Target, a DUF2147 domain-containing protein from unclassified Limnohabitans (possibly a single domain of it): MLSWRAFFVASVMSGAVLAAHAQMTPVGLWRTIDDDTGEARAEIDIVERQGVLFGRVAKSLDPDPKAVKTCDDCKDDRKGQAIVGMEIIRGVRYEPDDKRWGGGGKILDPENGKEYTVRMVPLDGGKRLQLRGYIGPFYRTQIWQRIQ

Starting binder, a 77-residue minibinder: QKKKKKNKRSFENYERALERALERARAAAARGEDPREALRAEIQAAAEQLKEEDPGNRAGVDEEPFEESEREFLAQQ

The site lies mostly on the target's strands, where Y116, Y134, I135, F138 and Y139 sit alongside charged residues such as R100, K114, R119 and R140. The binder meets it with three helices and the loop between the second and third. All structures and binding outcomes here are predictions, with no experimental data behind them. Each trial alters the parent sequence, the best design so far, and is compared with it. Changes come in groups, so the reasons offered are inferences.

Trial 1 changes F to K at position 11 and E to L at position 64. In helix 1, the binder's F11 packs on target Y116, G133, I135 and R140, while E64 in helix 3 forms salt bridges with target R100 and R119. The variant is predicted to bind far worse and is dropped. K11 pairs with target D109 but gives up the packing, and L64 only grazes target D98. One new charge pair probably cannot repay both losses.

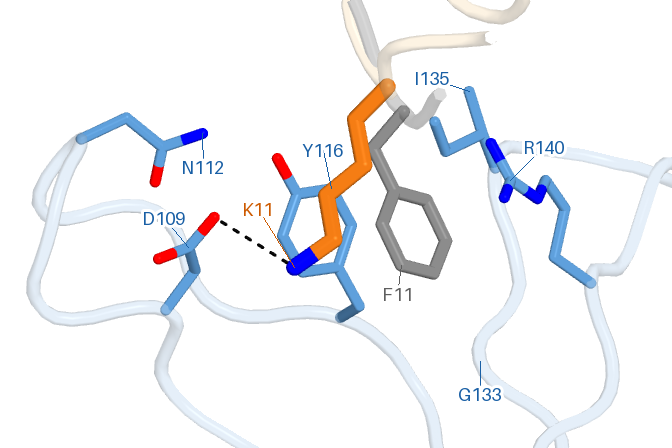
F to K at position 11, with the old side chain in gray, the new one in orange and target residues, including D109, Y116 and I135, in blue. Here and below, any dashes link polar atoms that lie close in one sampled model; some don't hold up in repeat predictions, and the text doesn't count them.

Trial 2 changes E to Y at position 15, A to W at position 17 and R to S at position 58. The binder's E15 pairs with target K114, A17 brushes target F138, and the loop residue R58 pairs with target D35 and D36. Computation predicts much weaker binding, so the parent sequence stays. No reliable pose emerges, leaving it unclear whether lost salt bridges or added bulk matter more.

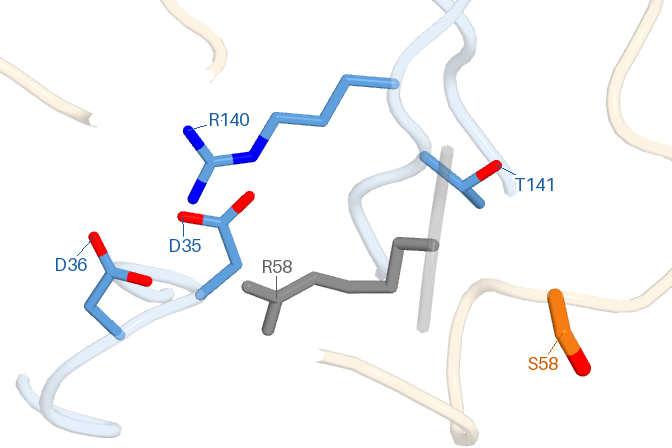
R to S at position 58, overlaid on the earlier pose, near target D35, D36, R140 and T141.

Trial 3 changes K to R at position 2, N to G at position 57 and P to M at position 65. Of the old residues, only P65 in helix 3 has steady contacts, with target R119 and Y134. Predicted affinity increases, and the variant becomes the parent sequence. M65 keeps both contacts and also reaches target T117, plausibly because its long, flexible side chain covers more of the strand surface. R2 and G57 make no steady contact, though they may help indirectly.

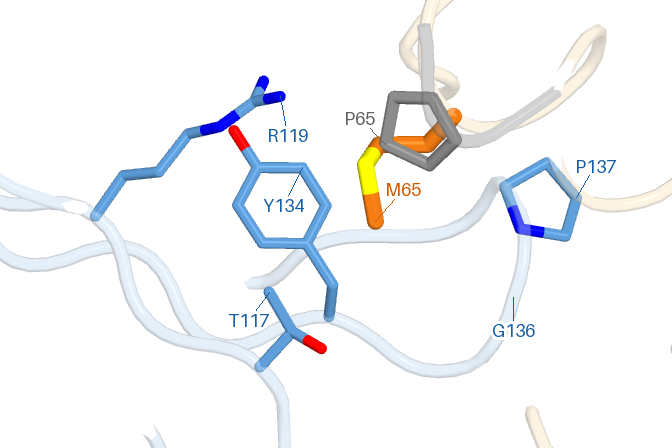
P to M at position 65, near target T117, R119 and Y134.

Trial 4 changes A to R at position 47 and L to Q at position 50, both in helix 2. The binder's L50 packs on target F138, which A47 touches lightly. This variant is predicted to bind worse and is set aside. Neither new residue holds a contact with the target, suggesting that the aromatic ring is better served by nonpolar neighbors.

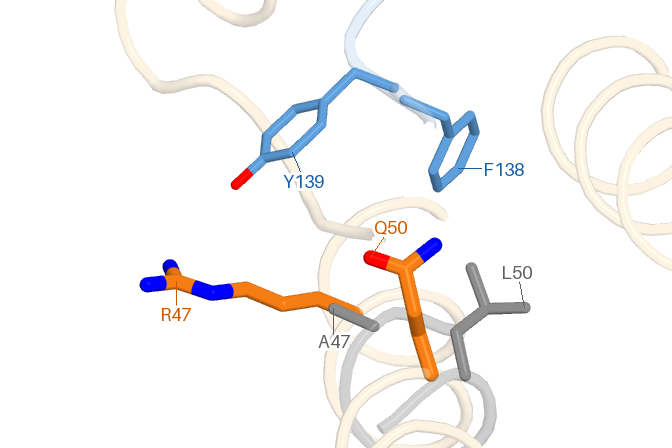
A to R at position 47 and L to Q at position 50, near target F138 and Y139.

Trial 5 changes K to Q at position 8 and A to P at position 59. In helix 1, K8 forms a salt bridge with target E111, while A59 in the loop skims target Y139 and R140. The pair is predicted to strengthen binding greatly, and both changes carry forward. Q8 has no steady contact and P59 only brushes target Y139, so their contacts do not explain the gain. Proline may stiffen the loop in a useful shape, and elsewhere the binder's L18 and A47 now pack on target P137 and F138, respectively.

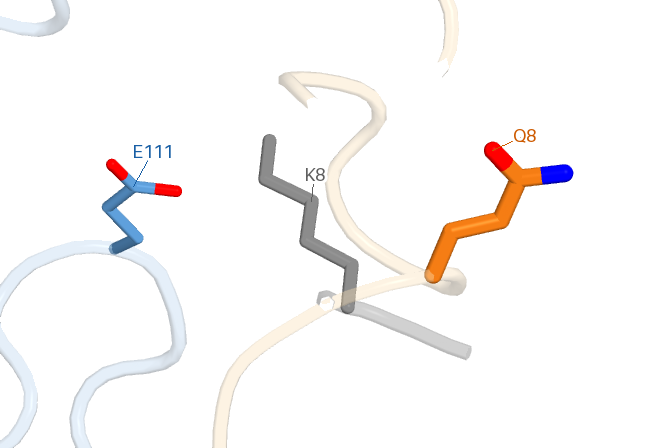
K to Q at position 8, near target E111.

Trial 6 changes R to L at position 58 and G to R at position 60. The binder's R58 now lies only loosely against target Y139, T141 and I143, and G60 makes a backbone hydrogen bond with target Y139. Predicted affinity falls sharply, and the parent sequence stands. L58 remains a marginal contact, while R60 keeps the backbone bond and adds packing on Y139. The contacts offer little explanation, but the loop may need a backbone shape that glycine adopts more easily.

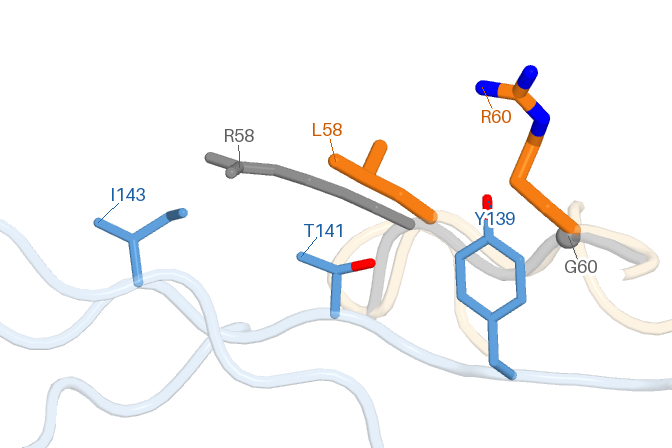
R to L at position 58 and G to R at position 60, near target Y139, T141 and I143.

Trial 7 changes K to T at position 5 and F to M at position 11. The binder's K5 has no steady partner, and F11 packs on target Y116, I135 and R140. The variant is predicted to bind better and takes over as the parent sequence. T5 packs on target R41, and M11 adds target G133 to the contacts of F11. The binder's N7 also gains a hydrogen bond to target Q142, and Q8 bonds to target D109 and E111. A pliable nonpolar side chain may let helix 1 settle better, though T5 could share the credit.

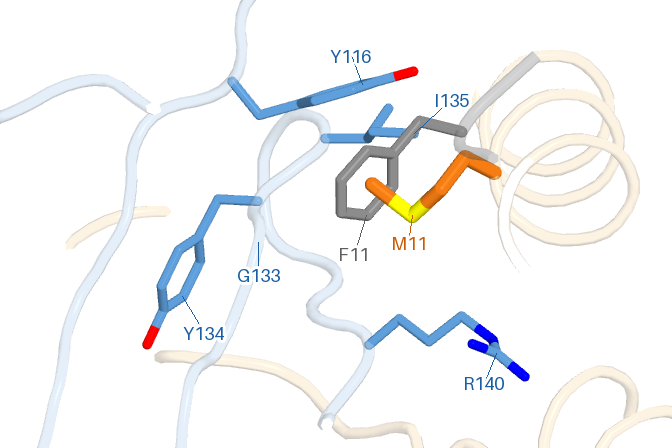
F to M at position 11, near target Y116, G133, I135 and R140.

Trial 8 changes G to F at position 56, G to T at position 57 and D to E at position 62. In this loop, G56 grazes target T141 and G57 now bonds to its backbone. D62 pairs with target R119, packs on target Y134 and Y139, and bonds to the backbone of target P137. Computation predicts a large loss of binding, and the changes are discarded. E62 keeps those contacts and adds a hydrogen bond to Y134, but the bond from position 57 to T141 disappears as F56 and T57 meet target R140. Replacing the glycines probably distorts the loop.

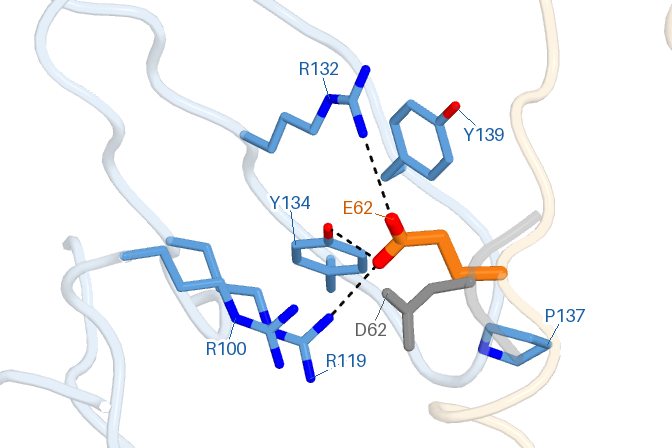
D to E at position 62, near target R119, Y134, P137 and Y139.

Trial 9 changes R to Q at position 2 and S to L at position 10. By now the binder's R2 packs on target V68 and bonds to the backbone of target E111, while S10 rests on target R140. Predicted affinity decreases, so neither change is kept. Q2 has no steady contact, L10 hardly reaches R140, and the binder's N7 loses its bonds to target R140 and Q142. The shorter glutamine and bulkier leucine may shift the start of helix 1.

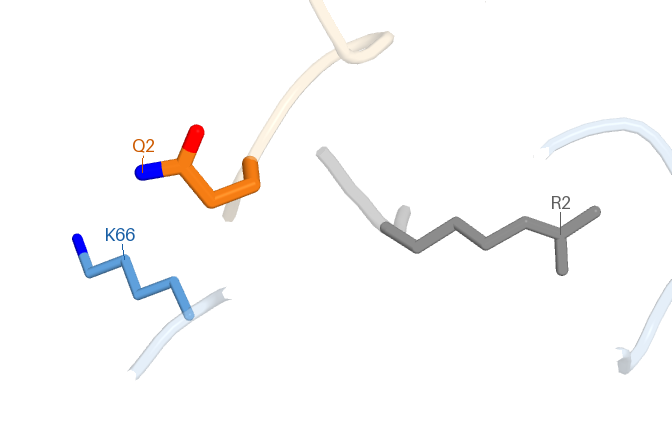
R to Q at position 2, with the old binder overlaid on the new pose, near target K66.

Trial 10 changes N to S at position 7 and E to K at position 12. In helix 1, N7 hydrogen-bonds to target R140 and Q142, and E12 sits at the edge of target K114. The variant is predicted to bind worse and is not kept. Both new residues lack steady contacts, and the binder's Q8 loses its hydrogen bonds too. Serine is probably too short to replace the amide, and lysine may be repelled by K114.

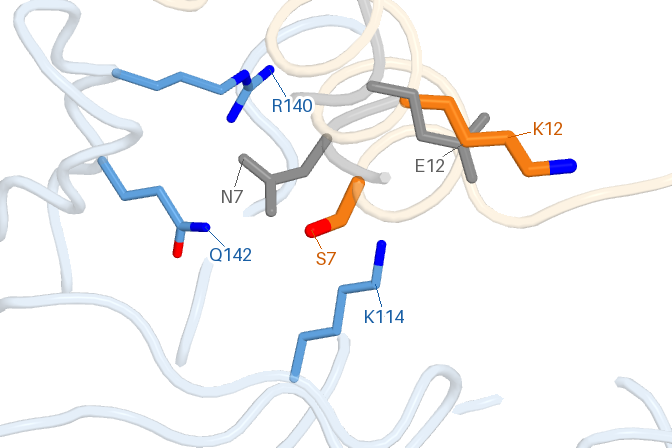
N to S at position 7 and E to K at position 12, near target K114, R140 and Q142.

Trial 11 changes E to R at position 15 and E to S at position 64. The binder's E15 pairs with target K114 and packs on target I135, while E64 pairs with target R100 and R119. These changes are predicted to weaken binding, leaving the parent sequence in place. R15 still packs on I135 but puts a positive charge beside K114, and S64 offers only a hydrogen bond to R119. Both spots seem to prefer an acid.

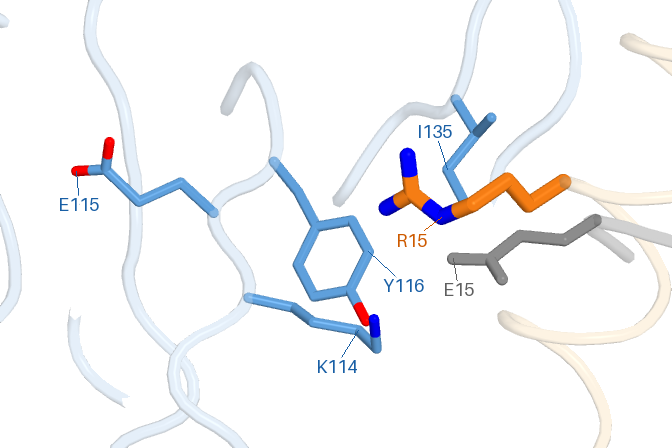
E to R at position 15, near target K114, Y116 and I135.

Trial 12 changes D to N at position 54 and D to Y at position 62. These binder loop residues form salt bridges with target R140 and R119, respectively. Predicted affinity drops steeply, and the variant is abandoned. It has no dependable pose, but a plausible cause is that both charges vanish while a large ring crowds the loop.

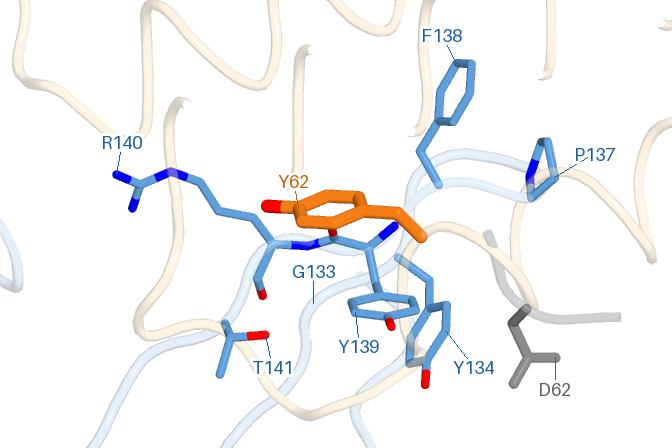
D to Y at position 62, overlaid on the earlier pose, near target Y134, P137 and Y139.

Trial 13 changes I to E at position 43, G to A at position 56 and D to T at position 62. In helix 2, I43 packs on target P137 and F138. G56 grazes target T141, and D62 engages target R119, Y134, P137 and Y139. The variant is predicted to bind far worse and goes no further. E43 loses F138, A56 has no steady contact, and T62 loses the salt bridge and backbone bond. Placing a charge by a nonpolar patch and removing one beside an arginine are both likely costs.

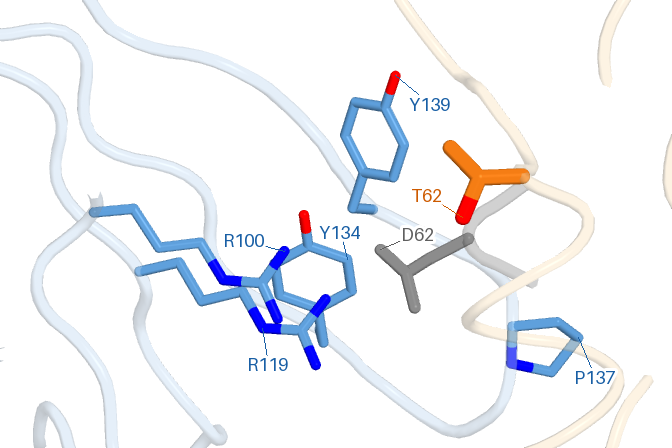
D to T at position 62, near target R119, Y134, P137 and Y139.

Trial 14 changes Y to W at position 14 and L to I at position 50. The binder's Y14 packs on target Y139 and R140, and L50 on target F138. Computation predicts much weaker binding, and the parent sequence is retained. W14 and I50 touch the same partners, so the contacts do not account for the drop. The larger ring or the differently branched side chain may fit less well.

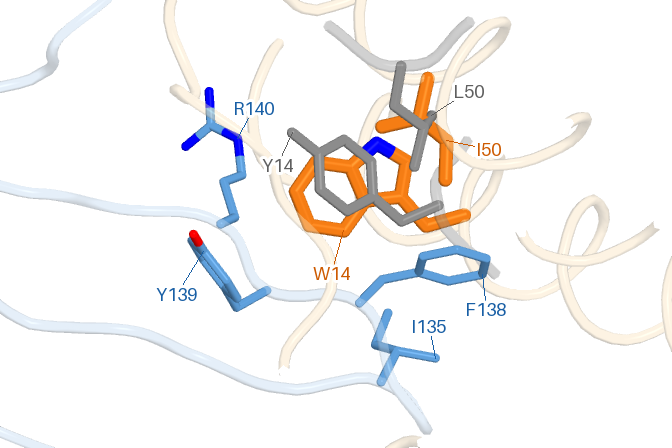
Y to W at position 14 and L to I at position 50, near target F138, Y139 and R140.

Trial 15 changes M to F at position 11, E to W at position 15 and G to E at position 57. The binder's M11 packs around target Y116 and I135, E15 pairs with target K114, and G57 bonds to the backbone of target T141. Predicted affinity decreases greatly, and none of the changes is adopted. F11 keeps the same partners, W15 packs on I135 without the salt bridge, and E57 trades the backbone bond for a salt bridge with target R140. The binder's L18 also leaves target P137 and F138. Losing the acid and the glycine likely matters, as may the stiffer ring at position 11.

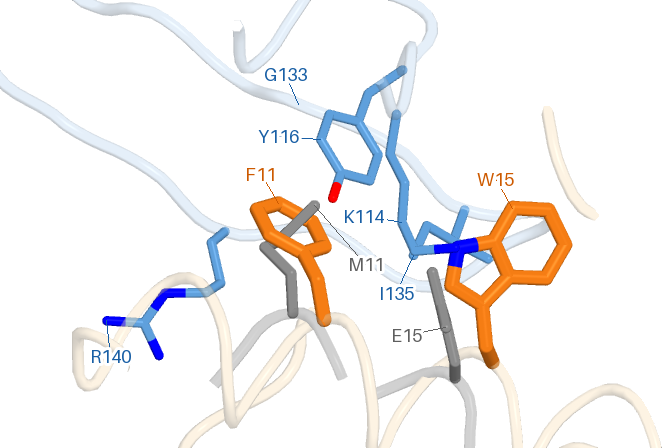
M to F at position 11 and E to W at position 15, near target K114, Y116 and I135.

Trial 16 changes E to P at position 15 and S to M at position 69. The binder's E15 contacts target K114 and I135, and S69 in helix 3 brushes target G136 and P137. The variant is predicted to bind worse and is dropped. M69 packs on P137 and P15 still touches I135, but the salt bridge is gone, along with the hydrogen bonds of the binder's Q8. Proline may also bend helix 1.

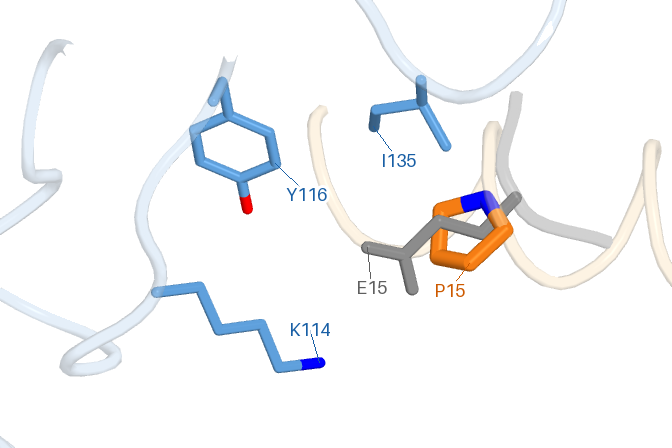
E to P at position 15, near target K114, Y116 and I135.

The best design overall comes from trial 7 and combines the changes of trials 3, 5 and 7. Its modelled interface is confident, and it is predicted to bind far better than the starting binder.

Final sequence: QRKKTKNQRSMENYERALERALERARAAAARGEDPREALRAEIQAAAEQLKEEDPGGRPGVDEEMFEESEREFLAQQ

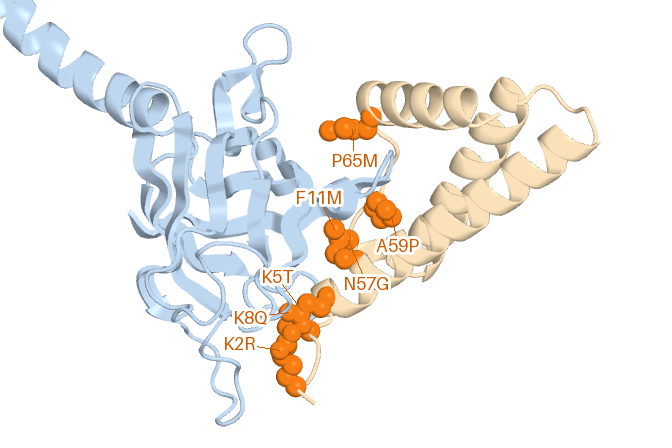
The final complex, with the target in pale blue, the binder in pale orange and side chains that differ from the start as orange spheres.

For this target, the predictions favor nonpolar cover over the stretch from Y134 to Y139, with acids facing the nearby basic residues, although no single change is tested alone. On the binder, L18, I43, A46, A47 and L50 surround target F138, and Y14 lies on target Y139 and R140. Flexible methionines suit position 11, against target Y116 and I135, and position 65, against target T117 and Y134. The favored acids are E15 for target K114, D54 for target R140, D62 for target R119, and E64 for target R100 and R119. Near the binder's N-terminus, R2, N7 and Q8 supply hydrogen bonds.

The predictions also favor keeping the binder's glycines at 56, 57 and 60 and the proline at 59, in a loop that bonds to the backbone of target Y139 and T141. They argue against polar side chains beside target F138, removing or reversing those acids, and adding bulk to the loop. Even conservative swaps at binder positions 14, 50 and 62 appear in variants predicted to bind far worse, so keeping the same contacts is no guarantee of keeping the fit.